# Binder mutations against a Henunavirus phage protein

The target was a phage protein from Henunavirus.

Target sequence: MATAKRVNKWVNEIIVQEMTCNGWEDSCAELTWKDARATKKDYQENGVSARIVERRTLNPDYIVLMFNVVVINKKTKEKVIMNSSPLTFEEANTMLSKITPHTWRTRKLEIV

Starting minibinder: SENISLLELVKRLAEVYVDLHDVGDLVAADEELEAKFEALVERFEELVKHVNAMGDEDLKEMARYIRRLIRKVRRAFKEAKASGMKPN

Modelled complex:
């Protein structure tokens, strides 16, 4: 089959944070836990409170699928985009369910 | 089986999803309407084979939403038939 898998949607970031007068703040990101632990140790040896947090972030190379919810008048063929900005599928589903069906109009989802 | 691009697969899934909503909004004890529903389910299950082959996280999410909708509409047909049956 000639199907291709996209890059992973989520990536883990490994962040070393330091305690400041404003609380925990991001200081740097490391590629590995080994490097993050070494950085944390260096901070602590210099008298700085440090911790490691792991966060999931959207992969910048991943293109999220986005949609428009469209209503078409069957008689006039006029097309109206109901959303003001592109929607995720979950958001489009919510909007679509609020549009009552009629004999005079159809509803569609269109890929942006 | 044909090769389907990511965008074409998304388009076909979105079409089935909207058609299922349309059928679900009109559910009644009606054999023609129920036959249309079952044809949509068959089309969806064929598309799922492509979704599984691709392994795309957004497509998997779409398929989960569509399957939940299918279950909801199927329950609605069962309820419509029960309420539309006349006692013997």
């Amino acid at each position: 089959m000639a199907t291709a898998k996209r890059v992973n949607k989520w990536v883990n970031e490994i962040i070393v944070q330091e305690m400041t007068c404003n609380g925990w703040e991001d200081s740097c990101a490391e590629l590995t836990w080994k490097d993050a632990r070494a950085t944390k140790k260096d901070y602590q040896e210099n008298g700085v409170s440090a911790r490691i947090v792991e966060r999931r972030t959207l992969n910048p190379d991943y293109i999220v699928l986005m949609f428009n919810v469209v209503v078409i008048n069957k008689k006039t063929k006029e097309k109206v985009i109901m959303n003001s900005s592109p929607l995720t599928f979950e958001e489009a589903n919510t909007m679509l369910s609020k549009i009552t069906p009629h004999t005079w109009r159809t509803r569609k989802l269109e890929i942006v | 089986s044909e090769n389907i691009s990511l965008l074409e697969l998304v388009k076909r899934l979105a079409e089935v999803y909207v058609d299922l909503h349309d059928v679900g909004d009109l559910v009644a004890a009606d054999e023609e309407l129920e036959a249309k529903f079952e044809a949509l389910v068959e089309r969806f299950e064929e598309l799922v084979k492509h979704v599984n082959a691709m392994g795309d996280e957004d497509l998997k999410e779409m398929a989960r939403y569509i399957r939940r909708l299918i279950r909801k509409v199927r329950r609605a047909f069962k309820e419509a038939k029960a309420s539309g049956m006349k006692p013997n």

All structures and binding outcomes here were computational predictions, untested by experiment.

## Helix 1, the loop after helix 2, and helix 3

The first candidate changed histidine 21 to glutamate in binder helix 1. His21 lay against the target's Leu96 and made a backbone hydrogen bond with its Arg107. When this mutation was introduced, predicted binding weakened, and the starting design remained the running best. Glu21 still touched Leu96, but the hydrogen bond disappeared, as did contacts from binder Ala14 and Val18 to target Leu109 and Arg107. Another acid beside the binder's Asp22 and Asp25 may have unsettled this stretch.

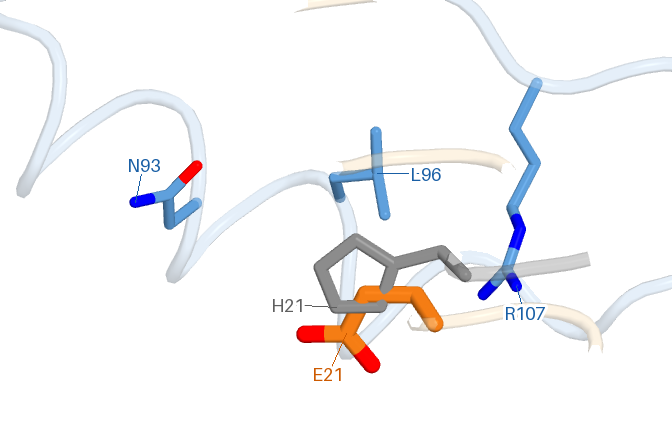
Histidine 21 to glutamate, with the old side chain in gray, the new one in orange, and target Asn93, Leu96 and Arg107 in blue. In every panel, a dashed line is a polar contact in that particular model; the discussion ignores those that don't recur across predictions.

The binder was next altered by mutating aspartate 56 to leucine, in the loop after helix 2. Asp56 formed a salt bridge with target Arg6 and a hydrogen bond with target Tyr62. The predicted grip loosened greatly, and the complex could no longer be modelled with confidence. Leucine can make neither polar interaction, which probably contributed.

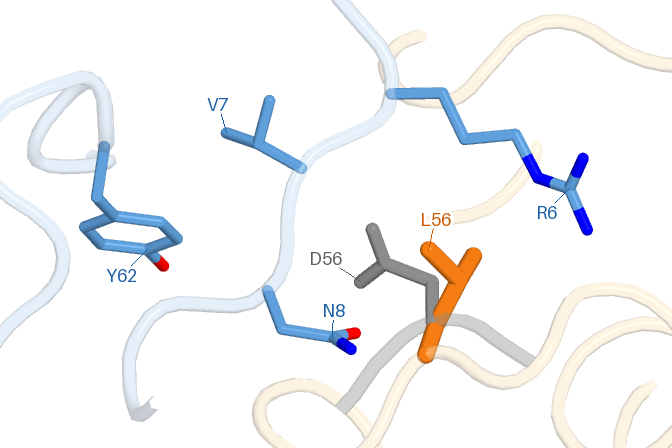
Aspartate 56 to leucine, with target Arg6, Val7, Asn8 and Tyr62.

In helix 3, mutating tyrosine 65 to arginine replaced a ring that rested on target Phe89 and Glu90 and hydrogen-bonded to the latter. The model suggested that this left affinity far lower than before, with no reliable binding arrangement. Although arginine could in principle pair with Glu90, its charged tip may have been a poor neighbour for the nonpolar Phe89.

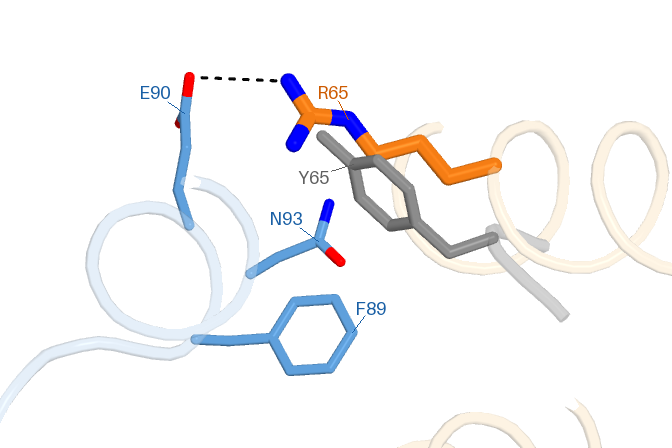
Tyrosine 65 to arginine, with target Phe89, Glu90 and Asn93.

## The amino terminus and helix 3

Serine 1 to aspartate changed the binder's first residue, which had no stable contact with the target. When it was introduced, predicted binding was essentially unchanged, and the mutation was not kept. Asp1 found no lasting partner either, as might be expected at a loose chain end. The distant contact between binder Ala14 and target Leu109 dropped out without evident cost.

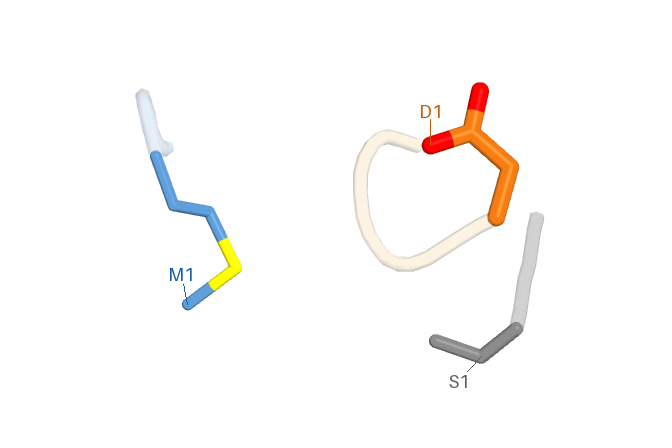
Serine 1 to aspartate, with target Met1.

Another candidate altered helix 3 by changing methionine 62 to tryptophan. Met62 nestled against two target aromatics, Phe67 and Phe89. The computed grip became much looser, and the binder's placement was uncertain. Methionine can bend to fit between rings, whereas the large, rigid tryptophan probably needed more room than this site offered.

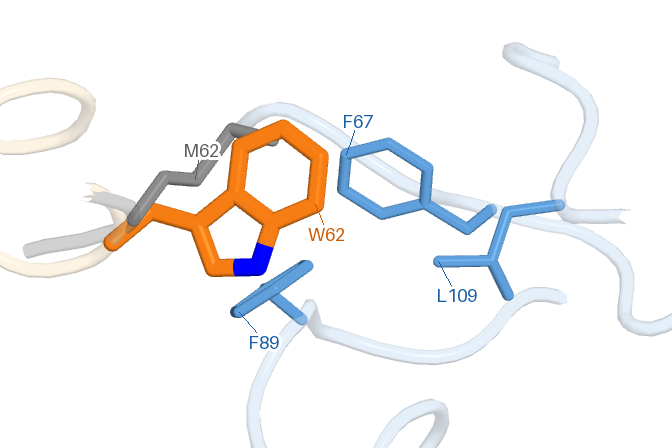
Methionine 62 to tryptophan, laid onto the earlier design's pose, with target Phe67, Phe89 and Leu109.

Aspartate 58 to serine changed a well-connected residue in the same helix. Asp58 formed salt bridges with target Arg6 and Lys9, hydrogen-bonded to target Tyr62 and the backbone of target Leu65, and leaned on both of those residues. The model put affinity far below that of the running best and gave no trustworthy complex. Serine likely lacked both the charge and the reach to hold this network together.

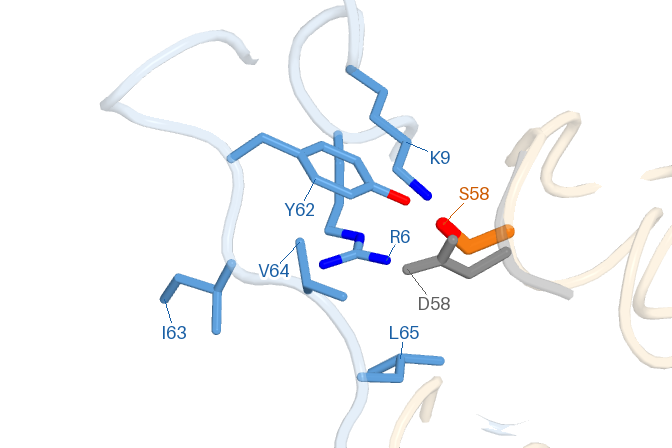
Aspartate 58 to serine, laid onto the earlier design's pose, with target Arg6, Lys9, Tyr62, Ile63, Val64 and Leu65.

Tyrosine 65 to histidine put a smaller ring where the binder met target Phe89 and Glu90. With this mutation, predicted binding stayed about the same, so the tyrosine remained. His65 touched both residues but made no hydrogen bond to Glu90. Elsewhere, binder Val18 reached target Leu96, and Asp56 lost its bond to target Tyr62. The result suggested that packing mattered more at position 65 than the tyrosine's hydroxyl group.

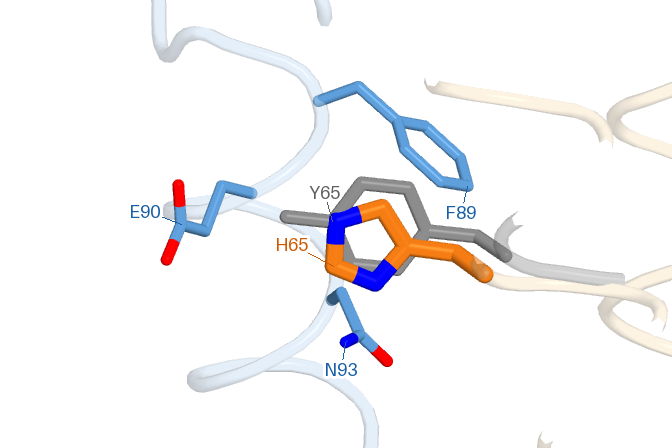
Tyrosine 65 to histidine, with target Phe89, Glu90 and Asn93.

The binder was then altered by a charge reversal, glutamate 57 to lysine, early in helix 3. Glu57 only grazed target Lys9 and Tyr62. The predicted grip stayed much as it was, and the mutation was set aside. Lys57 made no persistent contact, and neighbouring Asp56 again lost its hydrogen bond to Tyr62. Position 57 was apparently too peripheral for its charge to matter much.

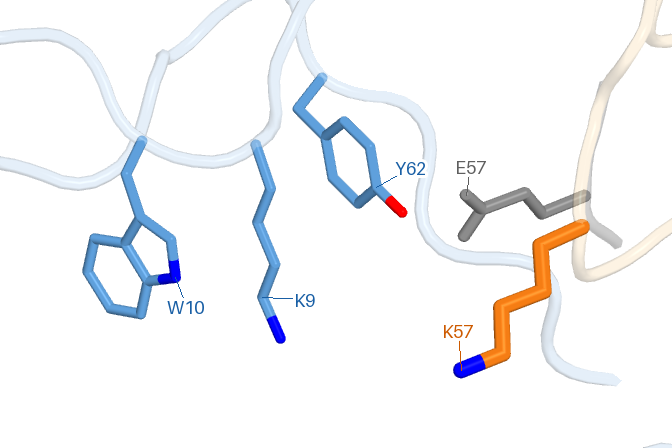
Glutamate 57 to lysine, with target Lys9, Trp10 and Tyr62.

## The middle of helix 1 and the region around Asp56

Tyrosine 17 to leucine changed a helix 1 residue that lay across target Phe89, Asn93, Leu96 and Leu109 and hydrogen-bonded to Asn93. The model suggested that this left affinity higher than before, and the candidate became the running best. Leu17 retained the contacts with Phe89, Asn93 and Leu96, while giving up Leu109 and the hydrogen bond. Binder Val18 gained a contact with target Leu96, and Glu57 a hydrogen bond to target Trp10. A compact, helix-friendly leucine may have let the helix settle more comfortably on this largely nonpolar patch.

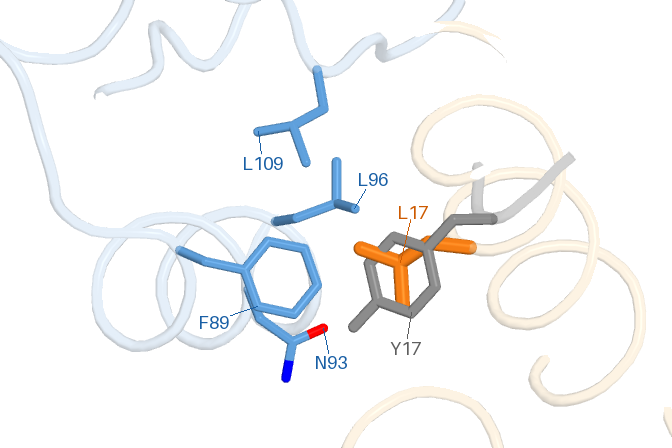
Tyrosine 17 to leucine, with target Phe89, Asn93, Leu96 and Leu109.

With Leu17 carried forward, the next candidate changed aspartate 58 to valine. Asp58 still paired with target Arg6 and Lys9, hydrogen-bonded to target Tyr62, and touched that tyrosine and target Leu65. When valine was introduced, predicted binding weakened sharply, and no dependable structure of the complex emerged. Neither a small polar nor a nonpolar side chain had replaced this aspartate successfully, pointing to a need for its carboxylate.

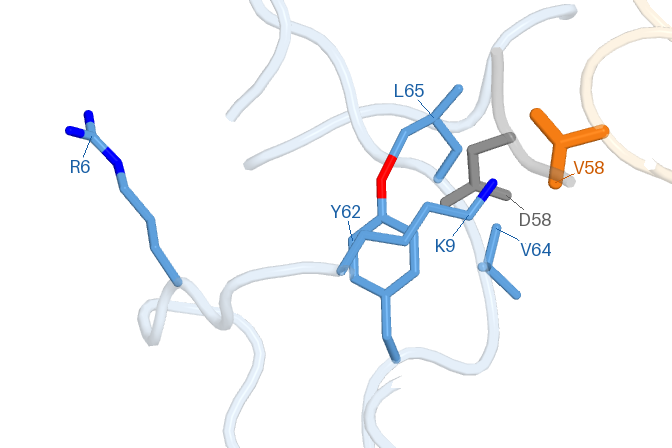
Aspartate 58 to valine, with target Arg6, Lys9, Tyr62, Val64 and Leu65.

Helix 1 was altered by mutating alanine 14 to leucine, where the alanine's methyl group touched target Leu109. The modelled grip loosened severely, leaving the binder without a well-defined position. Leucine suits a nonpolar partner chemically, but its extra bulk probably kept the helix from approaching the target's strand.

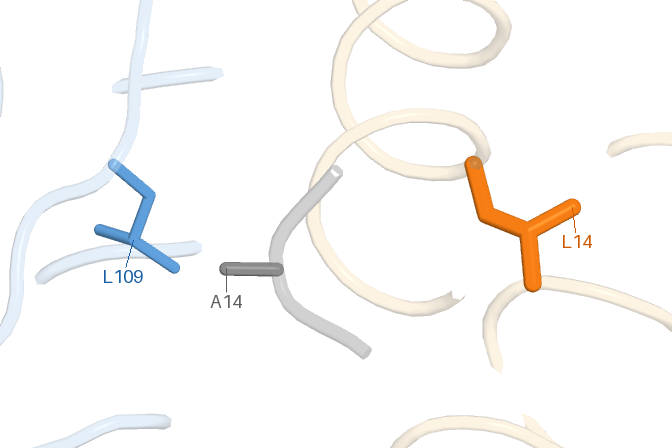
Alanine 14 to leucine, laid onto the earlier design's pose, with target Leu109.

Aspartate 56 to tryptophan put a large aromatic in the loop, where Asp56 bonded to target Arg6 and Tyr62. The model suggested lower affinity than the running best. Trp56 rested on target Ala4 instead, and binder Leu6 and Asp58 also lost their contacts with Arg6. Binder Val10 and Ile66 gained packing against target Leu65 and Phe89, respectively, but this apparently could not make up for releasing the arginine.

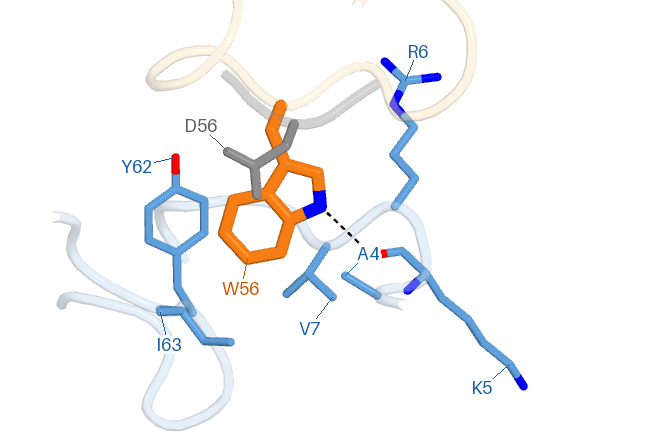
Aspartate 56 to tryptophan, with target Ala4, Lys5, Arg6, Val7, Tyr62 and Ile63.

Alanine 53 to valine enlarged a helix 2 residue that had no regular contact with the target. When it entered the running best, predicted binding hardly changed, and it was not retained. Val53 likewise stayed clear of the target, so its added carbons presumably had nothing to offer the interface. Far away, binder Asp25 stopped touching target Pro101.

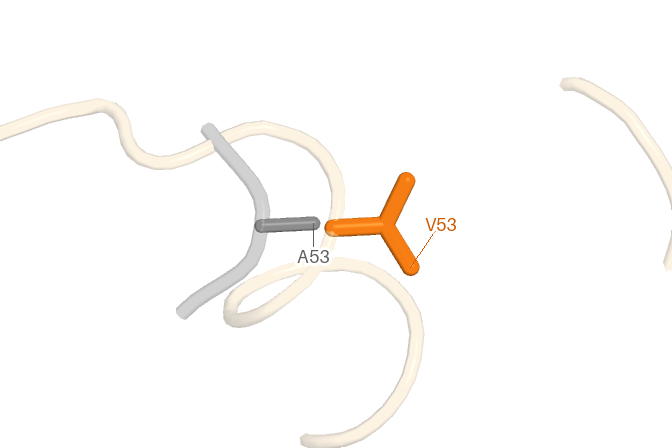
Alanine 53 to valine, with no target residue close enough to be drawn.

The loop was altered again, by aspartate 56 to valine, replacing the acid that engaged target Arg6 and Tyr62. The predicted grip loosened. Val56 touched target Ile63, and the binder gained packing on target Tyr62 and Leu65. However, binder Leu6 lost Arg6, Leu17 lost target Leu96, and His21 lost its bond with target Arg107. All three nonpolar replacements thus fared worse, plausibly because none could form the salt bridge. The contacts did not explain why leucine had cost the most.

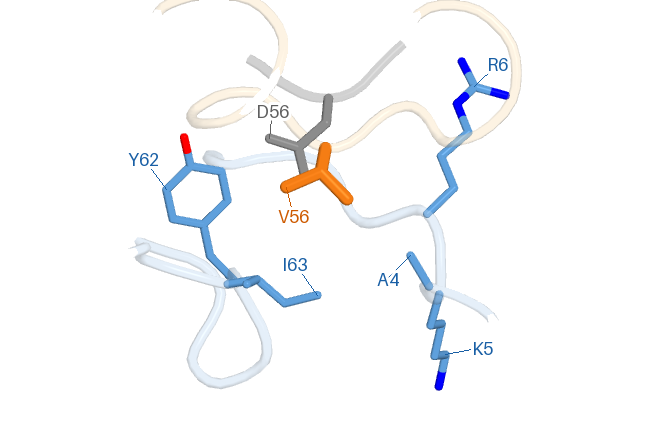
Aspartate 56 to valine, with target Ala4, Lys5, Arg6, Tyr62 and Ile63.

## The surface around target Asn93 and Leu96

Tyrosine 65 to leucine removed the binder ring that sat on target Phe89 and Glu90, along with its hydrogen bond to Glu90. The model suggested that affinity rose, and this candidate became the running best. The binder's new Leu65 touched both residues and also target Asn93. Binder Val10, Asp56 and Ile66 gained packing on target Leu65, Arg6 and Phe89, respectively, while Glu57 lost its bond to target Trp10 and Asp58 lost some packing. Taken with the arginine and histidine candidates, this implied that the site favored an uncharged side chain that fitted snugly beside Phe89.

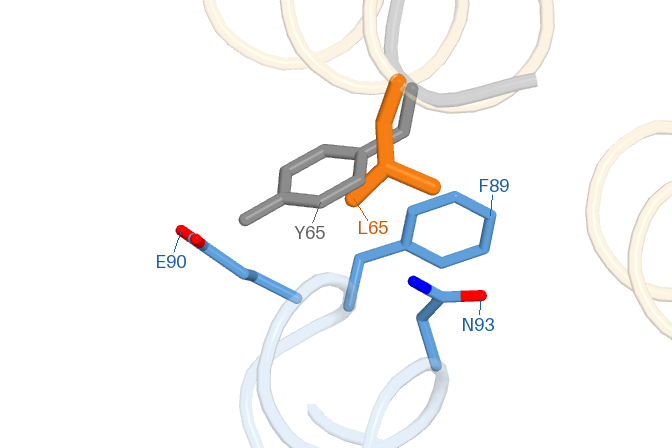
Tyrosine 65 to leucine, with target Phe89, Glu90 and Asn93.

With both leucines in place, the next mutation was valine 18 to glutamate in helix 1. Val18 touched target Leu96, Arg107, Lys108 and Leu109. When glutamate was introduced, predicted binding was essentially unchanged, so valine stayed. Glu18 lay against Lys108, formed a salt bridge with it, and hydrogen-bonded to the backbone of Leu109. These polar gains seemed roughly to offset the lost packing.

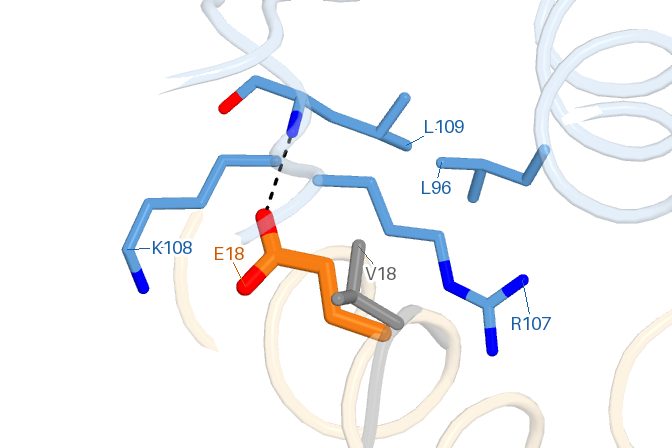
Valine 18 to glutamate, with target Leu96, Arg107, Lys108 and Leu109.

## The complete interface

The best design overall carried two mutations, tyrosine 17 to leucine and tyrosine 65 to leucine. Its interface was modelled with confidence, and its predicted binding was far better than that of the starting design.

Final minibinder: SENISLLELVKRLAEVLVDLHDVGDLVAADEELEAKFEALVERFEELVKHVNAMGDEDLKEMARLIRRLIRKVRRAFKEAKASGMKPN

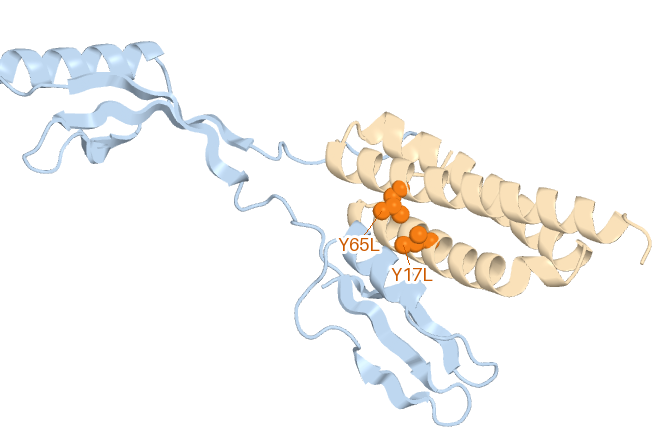
The whole final complex, with the target in pale blue, the binder in pale orange and the side chains that differ from the start as orange spheres.

The predictions favored a closely fitted nonpolar centre. Binder Val10, Ala14, Leu17, Val18, Met62, Leu65 and Ile66 covered a target surface formed mainly by Leu65, Phe67, Phe89, Leu96, Leu109 and Ile111. Leucine was preferred to tyrosine at binder positions 17 and 65, even at the price of a hydrogen bond each. Position 14 appeared to need a small side chain and position 62 a flexible nonpolar one, while position 18 accepted either valine or glutamate.

Around that centre, the predictions favored acids facing the target's arginines. Binder Asp56 and Asp58 held target Arg6, with Asp58 also bonding to target Tyr62. Binder Asp22 and Asp25, which were never varied, paired with target Arg107, while His21 bonded to Arg107 and Asn93. The mutations at binder positions 1, 53 and 57 made little difference. The changes to avoid, according to the model, were added bulk at 14 or 62, arginine at 65, glutamate at 21, and loss of the carboxylate at 56 or 58.